Side-chain swaps in a minibinder for cystatin-B

The target was cystatin-B: MSGQMCGGLGEKKQATAETQKLIDSVRSAAETKAGQTFEKYEAISFKSQVVAGTNYFVKVDVGCDKYVHLRVYQPLPHTGQPAELSGIQLNKTADDEIEYF

The starting binder was: SPPLTKEGAKRTLRWYREEFRAEENLENKINIRRLLREFWRMVLRDDLSRRDLRELRRMFEEILREMEREIRRMMQ

Modelled complex:
Amino acid sequence: MSGQMCGGLGEKKQATAETQKLIDSVRSAAETKAGQTFEKYEAISFKSQVVAGTNYFVKVDVGCDKYVHLRVYQPLPHTGQPAELSGIQLNKTADDEIEYF
Amino acid sequence: SPPLTKEGAKRTLRWYREEFRAEENLENKINIRRLLREFWRMVLRDDLSRRDLRELRRMFEEILREMEREIRRMMQ
Repeated sequence: MSGQMCGGLGEKKQATAETQKLIDSVRSAAETKAGQTFEKYEAISFKSQVVAGTNYFVKVDVGCDKYVHLRVYQPLPHTGQPAELSGIQLNKTADDEIEYF
Repeated sequence: SPPLTKEGAKRTLRWYREEFRAEENLENKINIRRLLREFWRMVLRDDLSRRDLRELRRMFEEILREMEREIRRMMQ
């Protein structure tokens, strides 16, 4: 497996404005995969994995003490390509660790 | 996909530098160095001018030296 091996997640980091901007760009896809419209959509924390681009694994507060974890792939800057949602985990809690998926 | 430009290559080189700096795990840092070298091979295959390649090479070498130094430090 080139560049996309499991278990290479970085340390947990608190979400920034850039994190929020990233997940905003895939919000429609996230709601479609979840089968619901989120009342809240606030990035809380993330881990990342550099692969020829970056996989971001983001904990998102979706309201009512419910969370989802998103996997978002950001291609390398020279490509000019947008981020894309590549996975979602529903029914997470505040205390669930971000794990590779 | 669109052809590589000098400016695009610079953005990706800087991006690798920043990802390397932010990464705390040694094996992940080693992987980022490998990915940087793979990107450089792609740049060399592109149809950029000799002048642009010379400028990019200086930047690549500076970044690679920083990565090599830090990896060496962490392996002690």

All structures and outcomes here came from computation, and no affinity was measured.

The first mutant combined R34V and F39K in the binder's second helix. R34 had grazed target G3, and F39 had rested against target H78. In a word, the prediction was worse, and by a wide margin. The mutant could not be placed reliably on the target. Losing the aromatic ring beside H78 was a plausible cause, though the swaps were not separated.

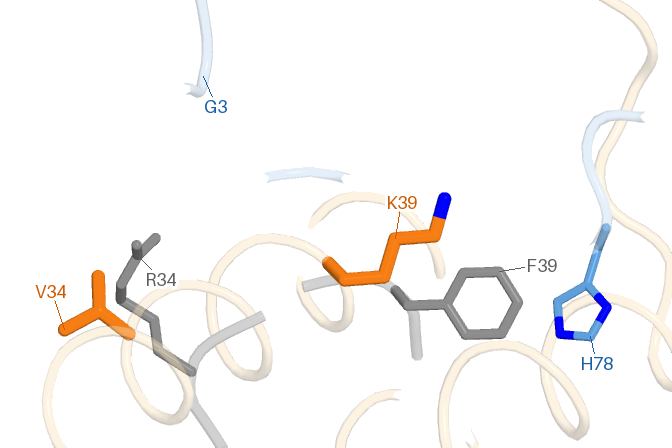
F39K and R34V near target G3 and H78, with old side chains gray, new ones orange and target residues blue. Here and below, any dashes link polar atoms that lie close in one sampled model; a bond that most other predictions lack is treated as absent in the text.

The template, meaning the best design so far, next received Y16F and I30R. Y16 had leaned on target L76, while I30 had no lasting target contact. Predicted affinity went down. F16 still met L76 and R30 made no steady contact, so the contacts did not explain the loss.

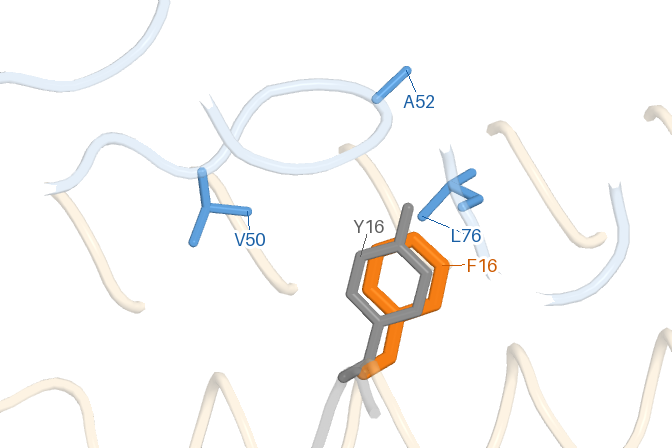
Y16F with target V50, A52 and L76.

R11K was then paired with F39K, changing a residue that brushed target P77 and the ring beside target H78. This mutant was predicted to be a much weaker binder, and its position was uncertain. Both mutants carrying F39K had fared badly, suggesting, without proving, that a flexible, charged lysine was a poor substitute for that ring.

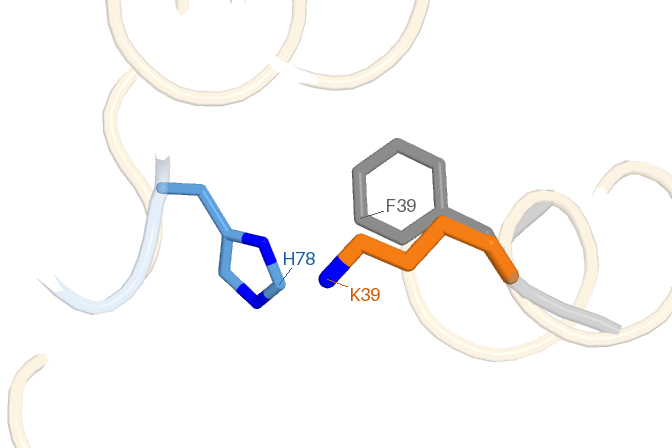
F39K beside target H78, with the mutant laid onto the template's pose.

R11N alone shortened and neutralized the side chain that brushed target P77. With it applied, modelled binding was reduced. N11 touched P77 just as lightly. Asparagine is less favorable in a helix than arginine, which may have mattered, but the contacts offered no answer.

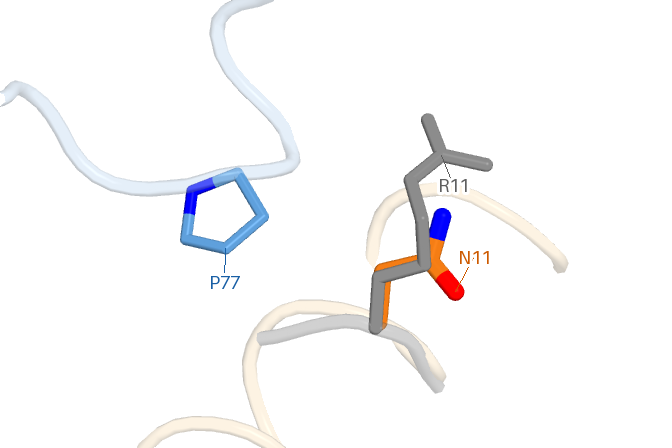
R11N near target P77.

T12A came with R34N. Binder T12 had nestled against target L76 and H78, hydrogen bonding to both the backbone and side chain of H78, while R34 had skimmed target G3. Following these swaps, the binder was expected to hold far less tightly. No dependable complex emerged. Alanine lacks threonine's hydroxyl, making the loss of those bonds a likely contributor.

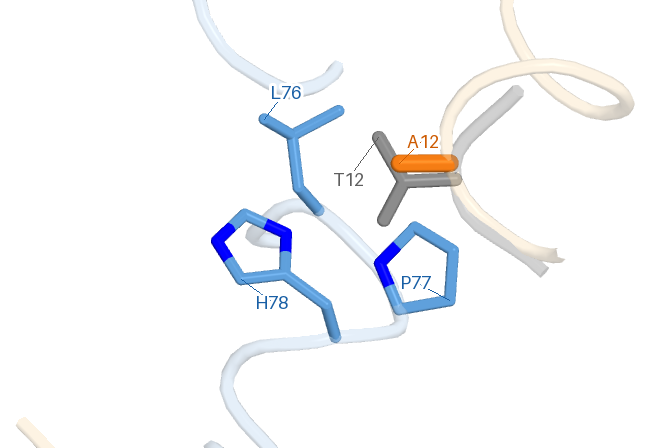
T12A with target L76, P77 and H78.

T12S and N28Q altered the threonine at target L76 and H78 and an asparagine hydrogen bonded to the backbone of target G8. This sequence bound much more loosely in the prediction. S12 kept the bonds to H78 but lost L76, suggesting a role for threonine's methyl group. Q28 also lost its bond to G8, so either swap could have been responsible.

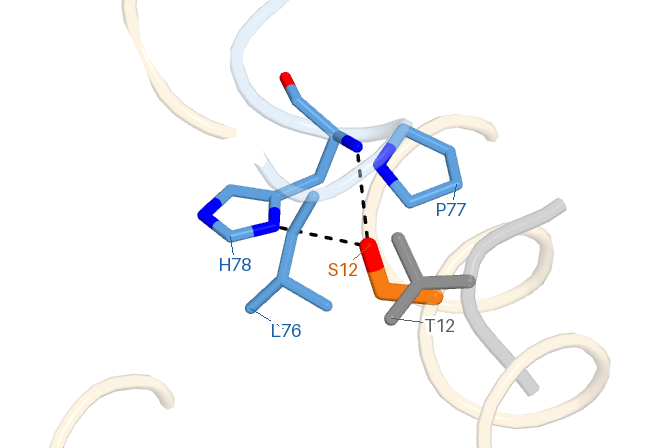
T12S with target L76, P77 and H78.

N28Q was next combined with N31Y. These binder asparagines had hydrogen bonded to the backbones of target G8 and V50, respectively. The computed verdict was worse. This time Q28 kept the G8 bond and touched target G7. Y31 lay against target M5, C6 and G7, but the V50 bond vanished, and binder L35 lost target V50 and V51. The bulky ring may have gained its contacts at the expense of that hydrophobic patch.

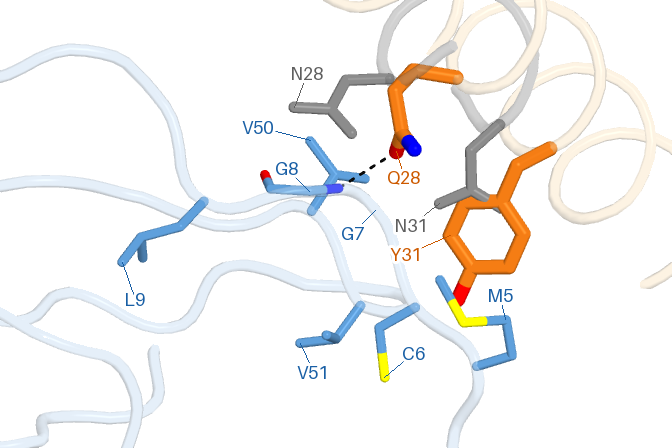
N31Y and N28Q with target M5 to L9, V50 and V51.

N31S and L35V shortened the residue bonded to target V50's backbone and the leucine covering target V50 and V51. Predicted affinity fell sharply. S31 touched target C6 and bonded to the backbone of target G7 instead, while V35 retained only V51. Both had let go of V50, which probably hurt.

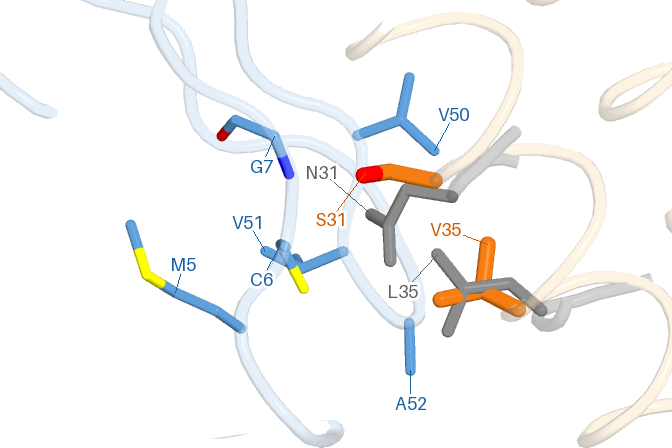
L35V and N31S with target M5 to G7 and V50 to A52.

T12L and E19T, in the first helix, replaced the threonine bonded to target H78 and a glutamate lying against target V50. The mutant was modelled as a far weaker binder, with no trustworthy placement. Leucine could not supply the hydroxyl's bonds and threonine had less reach than glutamate, so either loss might have mattered.

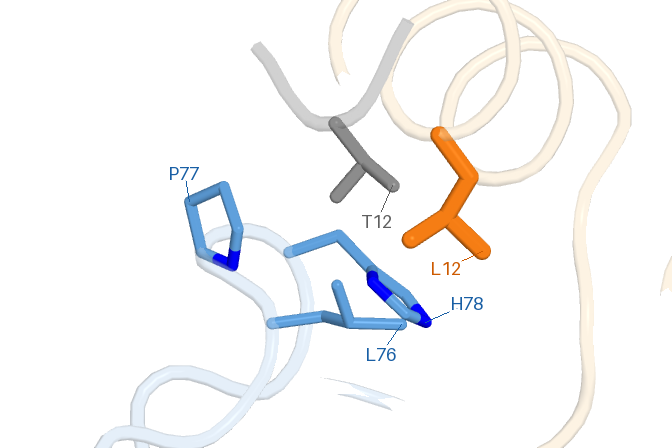
T12L with target L76, P77 and H78.

L35A alone trimmed the leucine over target V50 and V51. Binding was predicted to be reduced. A35 made no stable contact, and target V50 also lost its contact with binder W15 and its hydrogen bond with binder N31. The leucine seemed both to cover the valines and to help seat its neighbors.

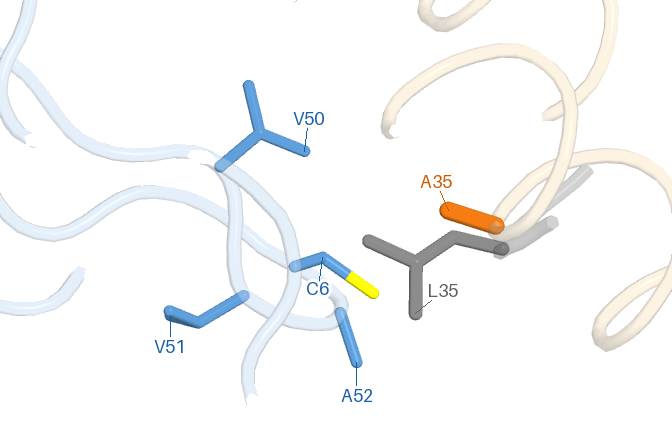
L35A with target C6, V50, V51 and A52.

T12K and W15T changed the threonine at target H78 and a tryptophan spread across target V50, G53, T54, L76 and P77. The resulting binder was expected to hold much less tightly, and its docking was unresolved. Lysine probably fitted the threonine's site poorly, although removing the broad ring could also have contributed.

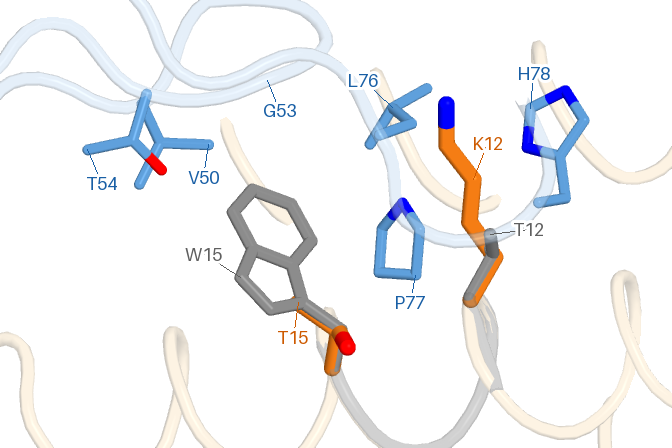
W15T and T12K laid onto the template's pose, with target V50, G53, T54 and L76 to H78.

E19N alone replaced the glutamate against target V50. This sequence was computed to bind far more loosely, without a credible arrangement on the target. Asparagine is shorter and less suited to a helix, so reach or helix stability may have suffered.

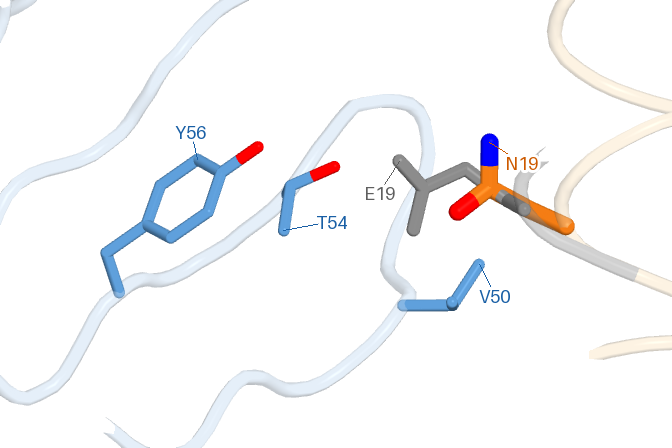
E19N with target V50, T54 and Y56.

R34E reversed the charge of the residue grazing target G3. In a word, the prediction was neutral, and the template stayed. E34 had no persistent target contact. Position 34 therefore looked peripheral, which cast more suspicion on F39K and T12A in the earlier pairs.

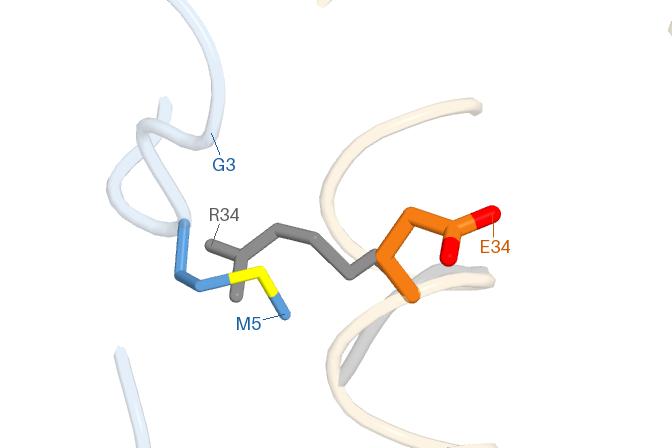
R34E with target G3 and M5.

A22W put a large ring in place of a first-helix alanine that lightly met target K13. Predicted affinity dropped steeply, and the binder's placement became unreliable. There may have been too little room for tryptophan.

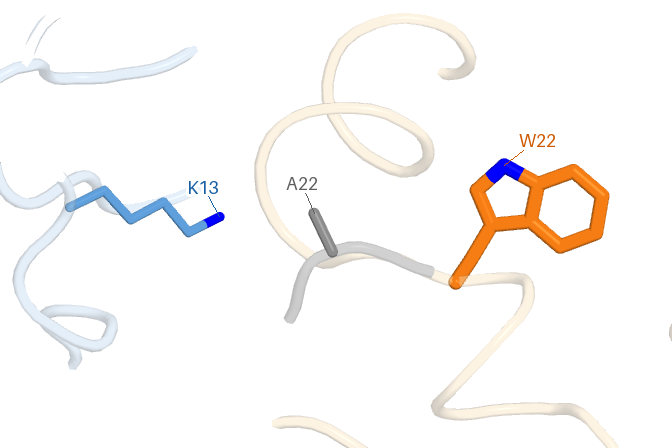
A22W near target K13, with the mutant laid onto the template's pose.

P2L was paired with W15H. Binder P2, in the N-terminal loop, had just brushed target T79, while W15 had spanned the surface from target V50 to P77. This mutant was predicted to be a stronger binder and became the template. L2 lay against target T79 and G80 and formed a backbone-to-backbone hydrogen bond with T79, and binder S1 gained target T79 and Q81. H15 kept only P77. Unlike proline, leucine has a backbone NH and allows more freedom, which may have let the loop settle on the target. Neither swap was tested alone, however.

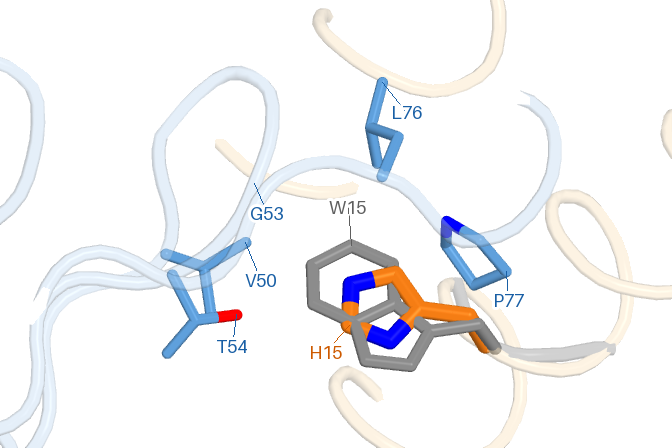
W15H with target V50, G53, T54, L76 and P77.

On this template, E19K reversed the charge of the glutamate against target V50. With it applied, predicted binding was greatly enhanced, and the swap was kept. K19 retained V50, reached target T54 and hydrogen bonded to target Y56. Its long hydrocarbon stem probably suited the valine and threonine while delivering an amino group to the tyrosine. A need for reach would also fit the poor showing of the shorter asparagine and threonine.

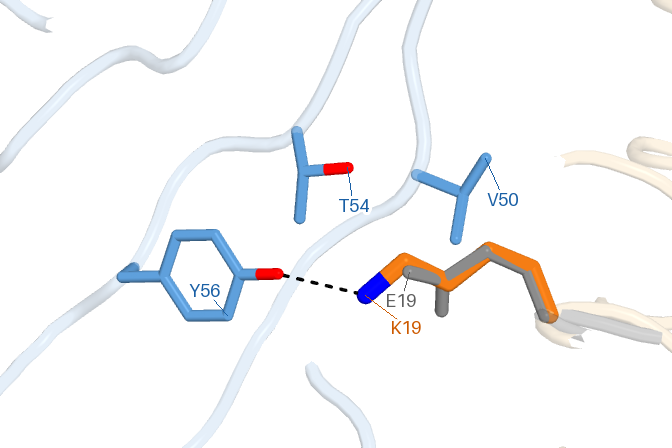
E19K with target V50, T54 and Y56.

The best design carried P2L, W15H and E19K. It was predicted to bind far better than the start, with a confidently modelled interface.

Its sequence was: SLPLTKEGAKRTLRHYREKFRAEENLENKINIRRLLREFWRMVLRDDLSRRDLRELRRMFEEILREMEREIRRMMQ

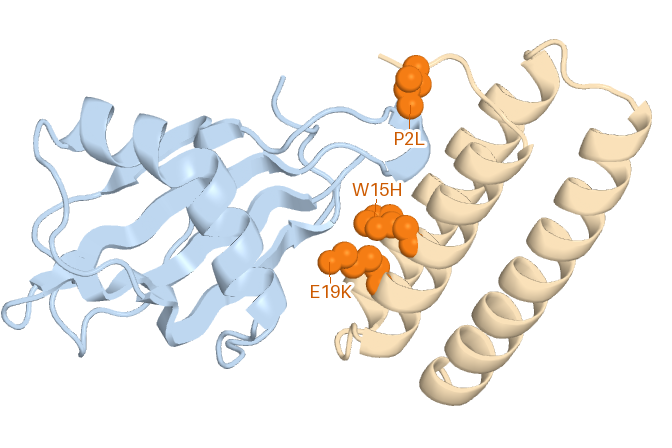
The final complex, with the target pale blue, the binder pale orange and side chains that differ from the start as orange spheres.

The predictions favored a binder that held two regions of cystatin-B. At target V50 and V51, they favored a full-sized hydrophobic side chain such as binder L35, alongside I32, and a long hydrogen-bond donor, K19, reaching target T54 and Y56. At target L76 to H78, they favored binder T12, with both its hydroxyl and methyl, and the rings of Y16 and F39, although this evidence came from paired swaps. Leucine at binder position 2, together with histidine at 15, extended the interface along target T79 to Q81. Binder N28 added a bond to the backbone of target G8.

The predictions argued against short side chains at binder positions 19 and 35, tryptophan at 22, asparagine at 11 and, less certainly, lysine at 39 or any of the replacements tried for T12. Position 34 tolerated a charge reversal.